Mutating a minibinder against an Enterobacterales DUF1795 domain-containing protein

Target sequence: MKDQIANYTMYEGSFLTNAPVMEQTVNILRYRDPEDNEYNIIINRAMLVEDETPEAFCEKEIEALRNKLPGFQVEGKMLTHAIGPAKLPVVQVANNFLQDGERTRQVQSIMLLPRHSDYNPDNRAILIFTLTATGEEFTEYQRKHYVKIINSFNPKTGFHQD

Starting binder sequence: MKYSDEDYEKFLEILESPALYVVLVQLRIKEAWKKERRRRRRRGGRSEPEIITINLNEEDLLKTFLENKDLFSR

Backbone model:
């Protein structure tokens, strides 16, 4: 019996292959605001484990950060809401930690992707957007830009909620 | 490059956490842009763009972790 052959799909297209032992994709978007402050948005992926909610995943990741990062603080409450026409569930949390005498600030936004019979049959695939900047607060420009990115997210035409 | 088994195990724990992995990537970005900021001492802010390459292979990530162990010690 041979290994299962299936489509491996990425933004540019797909090809047939057996399952890799490891796969990882990261998007790195670096920006400067009008006052030349740097900020970035990094997007990575994960799969929820069986019976895990996005909220539980978020709590686990926050605890991982807390256990490793000096001066780690969660800012406010974990927020849950829906975005876009598809009403995608999103869990958001903000934090900061000490790095080289300065505060590094983050917002994580965990998006549960729509169920799809081919790509996401178990409804467990998530995207994780992380906004990062240095300072006592995010600038208004940075906040507005991030909100626009998150609220405009639109799954590709291959994802359907069944 | 010198590291203990304990250091390597901690590094692997970081790689397994999507959130901590992002922090590790941020460290690589910060170092790359620290070099760029030194080159742009004058005004201009939005000077001519330059291409900065960031490698995310295990060896380079491990080096980044080891150089920043104090950050990950808590």
């Amino acid at each position: 019996m041979k290994d299962q052959i299936a489509n491996y799909t990425m933004y540019e297209g797909s090809f047939l292959t057996n399952a890799p032992v490891m796969e990882q994709t990261v998007n790195i978007l670096r920006y400067r605001d009008p006052e030349d402050n740097e900020y970035n948005i990094i997007i990575n992926r994960a799969m929820l484990v069986e019976d895990e909610t996005p909220e539980a995943f978020c709590e686990k990741e926050i605890e991982a950060l807390r256990n490793k990062l000096p001066g780690f603080q969660v800012e406010g409450k974990m927020l849950t809401h829906a975005i876009g026409p598809a009403k995608l569930p999103v869990v958001q949390v903000a934090n900061n930690f000490l790095q080289d005498g300065e505060r590094t600030r983050q917002v994580q936004s965990i998006m549960l992707l729509p169920r799809h019979s081919d790509y996401n049959p178990d409804n467990r695939a998530i995207l994780i957007f992380t906004l990062t900047a240095t300072g006592e607060e995010f600038t208004e420009y940075q906040r507005k830009h991030y909100v626009k990115i998150i609220n405009s997210f639109n799954p590709k035409t291959g994802f359907h909620q069944d | 490059m010198k590291y203990s088994d304990e250091d390597y195990e901690k590094f692997l724990e970081i790689l397994e956490s999507p959130a901590l992995y992002v922090v590790l990537v941020q460290l690589r970005i910060k170092e790359a842009w620290k070099k760029e900021r030194r080159r742009r001492r004058r005004r201009g802010g939005r000077s001519e763009p330059e291409i900065i390459t960031i490698n995310l292979n295990e060896e380079d990530l491990l080096k980044t972790f080891l150089e920043n162990k104090d950050l990950f010690s808590r």

All structures and effects described here were computed, and none was confirmed by experiment.

1. According to the structural model, S17D with F72E decreased binding relative to the starting design, the first parent sequence. In a binder loop, S17 had hydrogen-bonded to target E61, whereas aspartate put a negative charge beside that glutamate. In helix 3, F72 had rested against target L69, while E72 only grazed target P70. Charge repulsion and lost hydrophobic contact were both plausible causes.

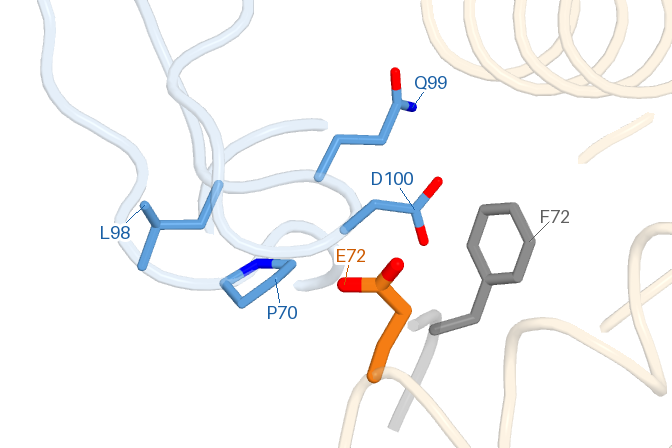
F72E near target P70, Q99 and D100, with the old binder overlaid on the new pose (old side chain gray, new orange, target residues blue). Dashes in these pictures mark polar contacts in a single prediction; the discussion ignores those that don't recur across predictions.

2. R40Y left the design an equally good binder in the prediction. This helix 2 arginine had sat near the like charge of target R32, and tyrosine found no lasting partner. Any relief from repulsion may have been offset by loss of the salt bridge between binder R37 and target E38.

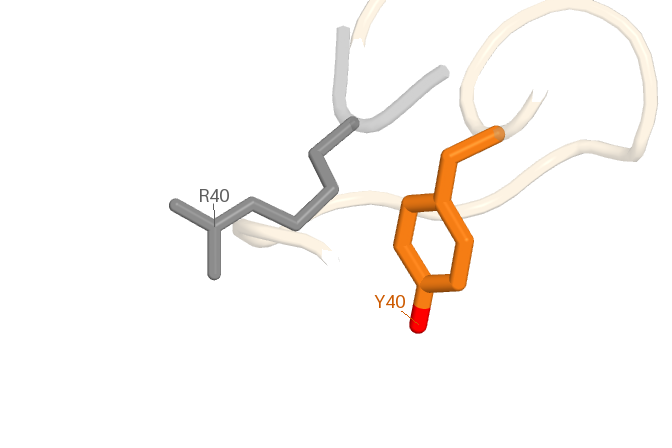
R40Y, with the old binder overlaid on the new pose and no target residue near enough to draw.

3. With R74Q in place, predicted binding was about the same as for the parent sequence. The binder's terminal residue exchanged a hydrogen bond between its backbone and that of target K68 for packing against target K68, L69 and P70, apparently an even trade.

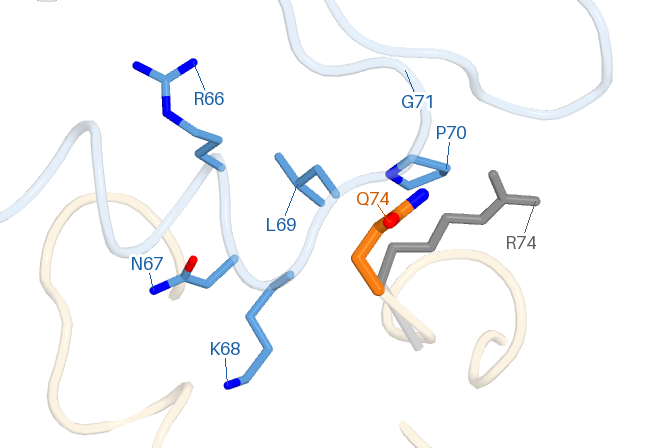
R74Q beside target K68, L69 and P70.

4. In the model, Y21M with Q26N left binding unaffected. In helix 2, Y21 had lain against target V26, whereas methionine merely brushed target N44. The shorter amide of N26 kept the hydrogen bonds to target N40 and T132 but no longer reached target I42.

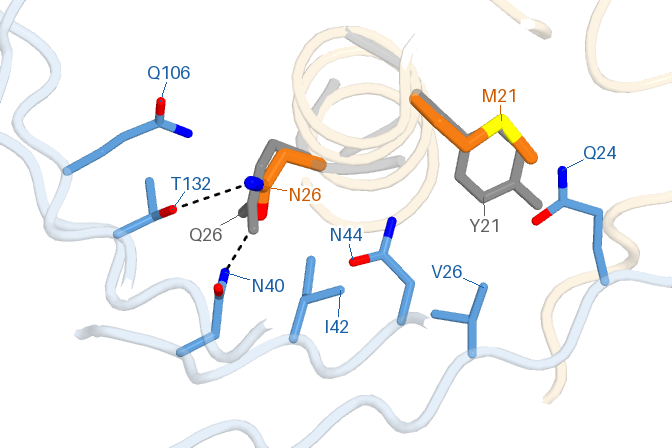
Y21M and Q26N among target V26, N40, I42, N44 and T132.

5. A19R made the design a weaker predicted binder. In helix 2, alanine had touched target E61 and L65. Arginine kept these contacts and added hydrogen bonds to target N95, Q106 and Q108, while binder P18 lost target I128. The new bonds may not have repaid the cost of drawing a charged group out of water into a partly hydrophobic site.

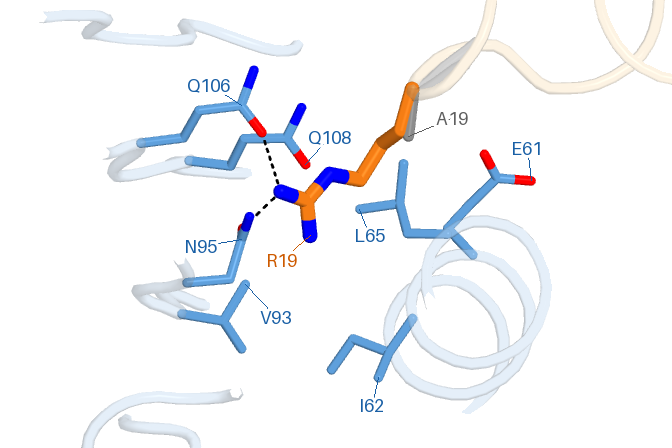
A19R among target E61, L65, N95, Q106 and Q108.

6. With Q26N and L71V in place, computed binding was stronger than for the parent sequence. N26 again held its hydrogen bonds to target N40 and T132. In helix 3, L71 had packed against target L69, P70 and F97, which valine only skimmed. Meanwhile binder L20 reached target L69, and binder S73 gained a backbone hydrogen bond with target K68. The smaller side chains may have let their neighbours settle, though neither mutation was tested alone. Both were carried forward in the new parent sequence.

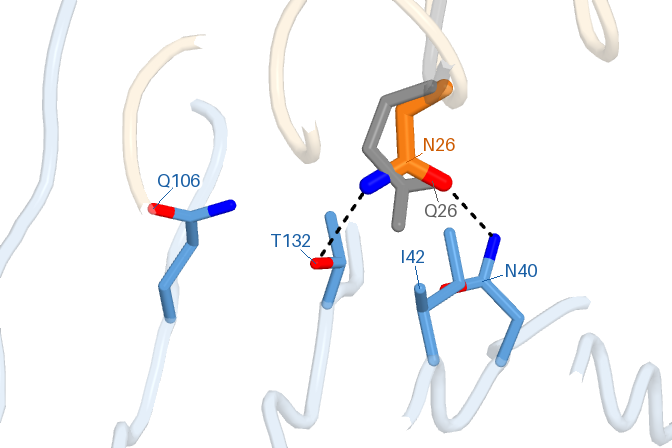
Q26N near target N40, I42, Q106 and T132.

7. The model indicated that L20I with D70Y decreased binding. In helix 2, isoleucine kept leucine's contacts with target A64, L65 and K68 but missed L69. In helix 3, Y70 replaced a like-charge pairing with target D100 by a hydrogen bond. Since that looked favorable, suspicion fell on the β-branched isoleucine, which suits helices less well, but the pair did not separate the effects.

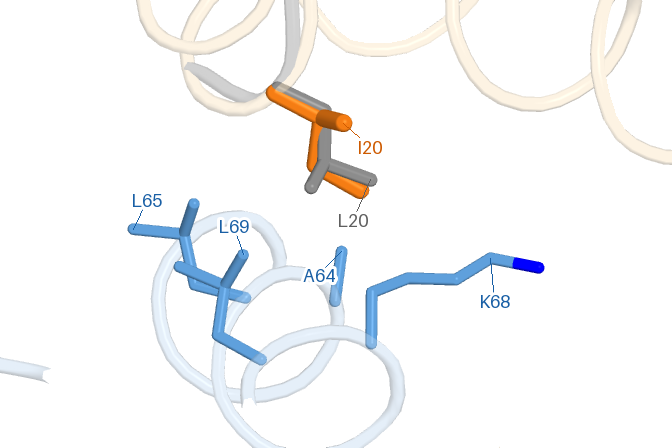
L20I beside target A64, L65, K68 and L69.

8. K30A with E50D yielded an equally good predicted binder. Alanine removed the salt bridge from helix 2 to target D100, while binder loop position 50 had no persistent partner before or after. The bridge seemed to contribute little, as is common for charge pairs exposed to water.

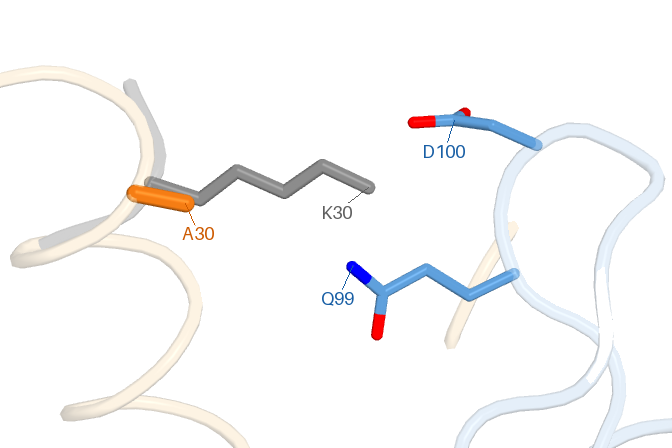
K30A near target Q99 and D100.

9. With N26L in place, modelled binding roughly matched that of the parent sequence. Leucine gave up the hydrogen bonds to target N40 and T132 but lay against both residues and target I42. Nonpolar packing apparently substituted for polar bonding here.

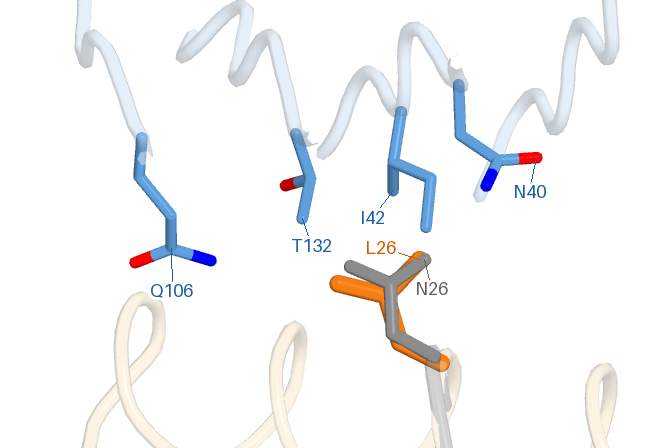
N26L among target N40, I42 and T132.

10. According to the structural model, E13M with L20F decreased binding greatly. Methionine abolished the salt bridge from helix 1 to target K68, and binder K10 also lost touch with that lysine. F20 still met target A64, L65 and K68, but both it and binder F72 lost target L69. The missing charge pair, an ill-fitting aromatic ring or both could have been responsible.

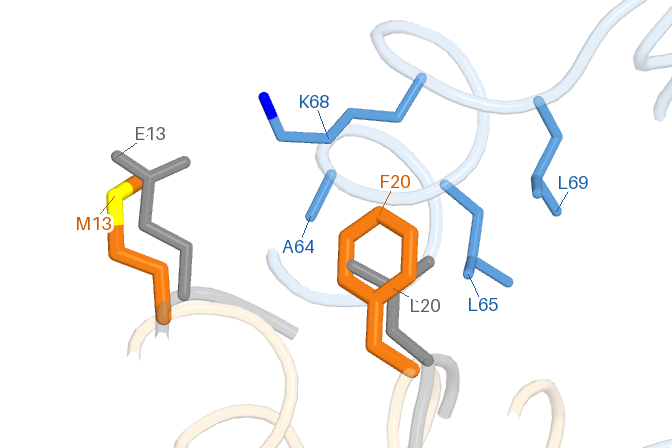
E13M and L20F with target A64, L65, K68 and L69.

11. L20E with V23K left the design a far weaker predicted binder. L20 had nestled among target A64, L65, K68 and L69, and V23, a helical turn away, against target L69 and F97. The variant could not be placed reliably on the target, so its contacts were unknown. Charged side chains probably suited this largely hydrophobic patch poorly.

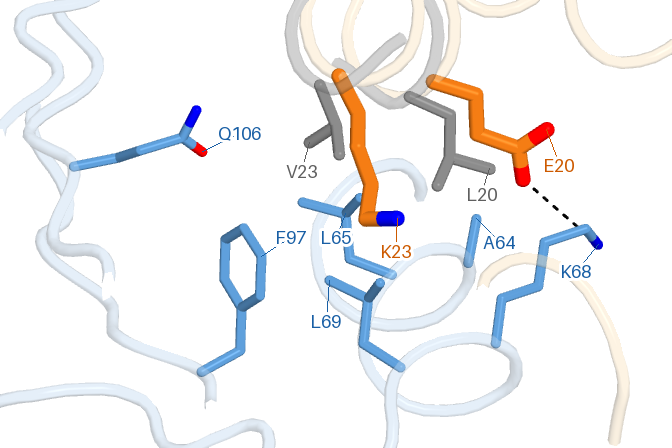
L20E and V23K with target L65, K68, L69 and F97.

12. With I29L in place, binding was expected to be about the same as for the parent sequence. Both isomers leaned from helix 2 onto target I28, suggesting that this contact tolerated either branching pattern. Binder E36 gained a salt bridge to target R32 without evident benefit.

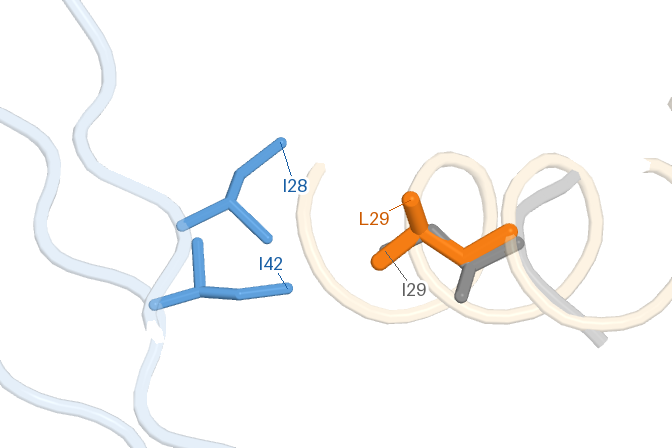
I29L near target I28 and I42.

13. In the model, K30R left binding unaffected. Arginine preserved the positive charge and the salt bridge to target D100. Together with variant 8, this suggested that binder position 30 was permissive.

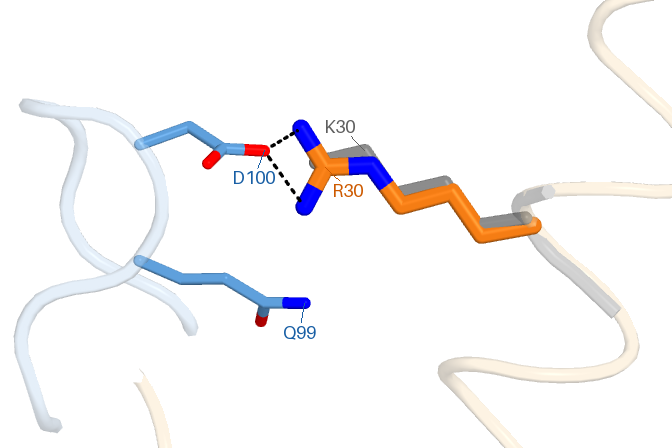
K30R near target Q99 and D100.

14. P18G with V71I produced a weaker binder in the prediction. At the start of helix 2, proline had fitted against target F57, E61 and I128, with a backbone hydrogen bond to target N44. Glycine offered only a backbone bond to target E61, and its flexibility may have loosened the helix. I71 settled against target Q99, and binder S73 lost its bond to target K68, so either mutation could have contributed.

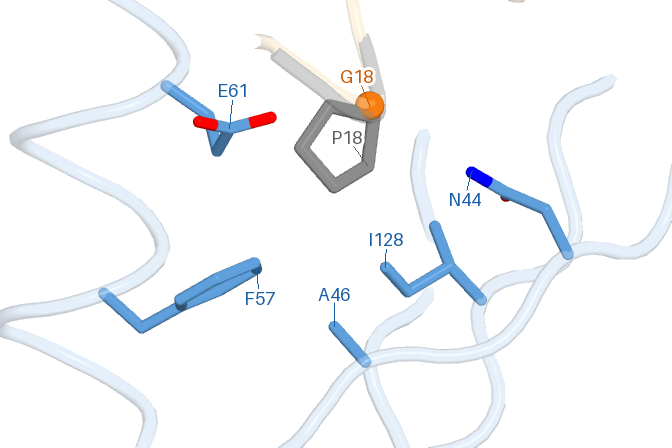
P18G among target N44, F57, E61 and I128.

15. With N26Q and V71I in place, predicted binding was weaker than for the parent sequence. Glutamine regained target I42 and shifted a hydrogen bond from target N40 to Q106. I71 again met target Q99, while binder K10 and R74 lost interactions with target K68. Since position 26 had tolerated other changes, extra bulk at 71 was a reasonable but unproven explanation.

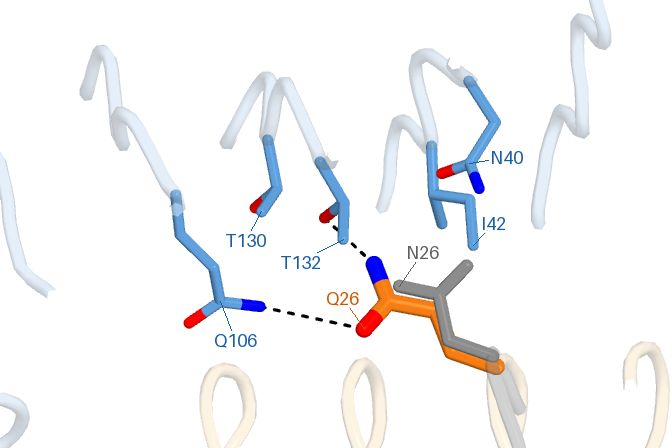
N26Q near target N40, I42, Q106 and T132.

16. The model indicated that E13Q with P18L decreased binding. Glutamine reduced the salt bridge with target K68 to a hydrogen bond. Leucine touched target N44, A46 and F57 but lacked proline's packing against target E61 and I128 and its backbone bond to N44. Either the charge at 13 or the compact ring at 18 may have mattered.

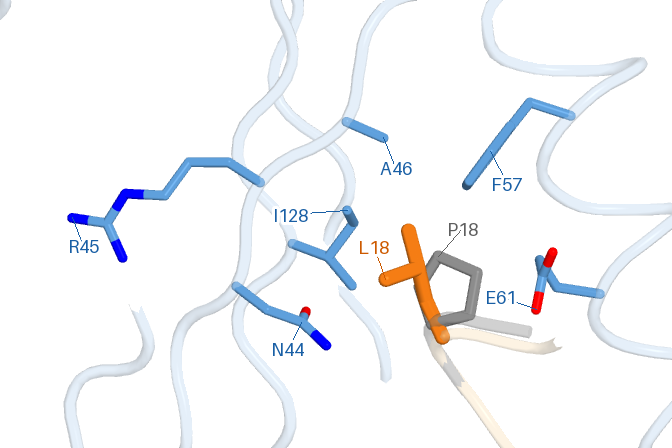
P18L among target N44, A46, F57, E61 and I128.

17. E13A with L20M left the design a weaker predicted binder. Alanine could not pair with target K68, and methionine kept target A64, L65 and K68 but not L69. This resembled variant 10 with a smaller penalty, perhaps because flexible methionine fitted more easily than phenylalanine, although position 13 also differed.

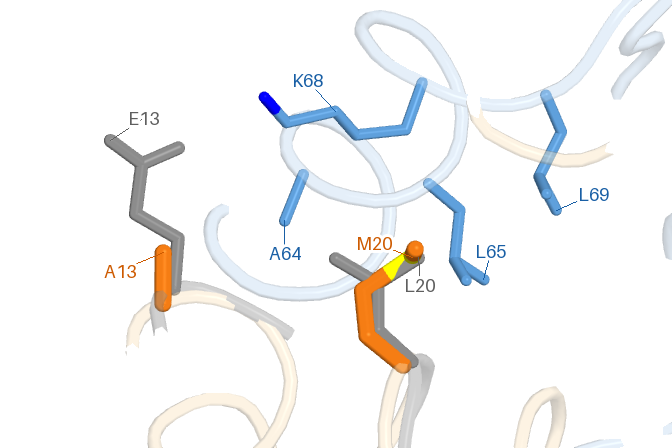
E13A and L20M with target A64, L65, K68 and L69.

18. With A19F in place, computed binding was stronger than for the parent sequence. Phenylalanine retained alanine's backbone hydrogen bond to target E61 and its contacts with E61 and L65, and extended to target C58, I62, Q108, I110 and I128. The ring appeared to fill a mostly hydrophobic pocket between the target's helix and strands, one that alanine left vacant and charged arginine suited poorly. The mutation was kept.

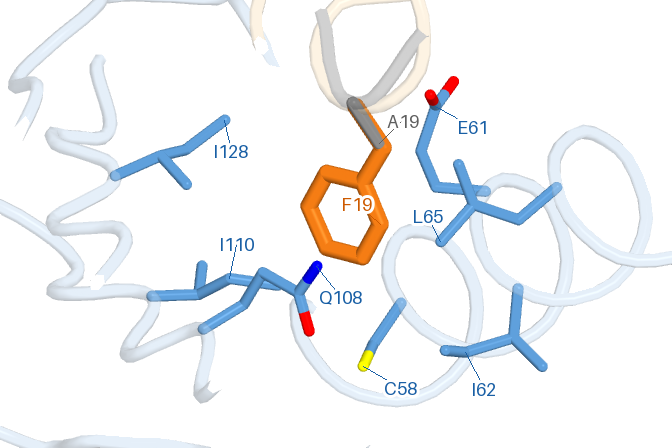
A19F among target C58, I62, L65, Q108, I110 and I128.

The best design overall carried A19F, Q26N and L71V: MKYSDEDYEKFLEILESPFLYVVLVNLRIKEAWKKERRRRRRRGGRSEPEIITINLNEEDLLKTFLENKDVFSR

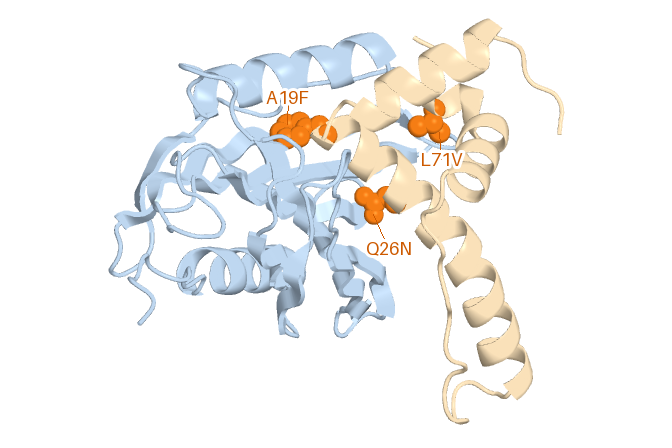
The final complex, with the target pale blue, the binder pale orange and side chains changed from the start as orange spheres.

The predictions favored a binder whose helix 2 presented a hydrophobic face to the target. The clearest preference was for a large nonpolar side chain, phenylalanine, at binder position 19. Around it they favored proline at 18 against target F57 and E61, leucine at 20 against target A64, L65 and K68, and valine at 23 against target L69 and F97. They also favored glutamate at 13 to pair with target K68, and a small valine at 71 together with asparagine at 26, although all these further preferences rested on paired mutations.

Binder position 26 accepted leucine as well, and positions 29, 30, 40 and 74 tolerated the substitutions tried. The changes to avoid, by these predictions, were charges at binder positions 19, 20, 23 or 72, an acid at 17 beside target E61, and replacements of binder E13, P18 or L20. Of these, only arginine at 19 was tested on its own.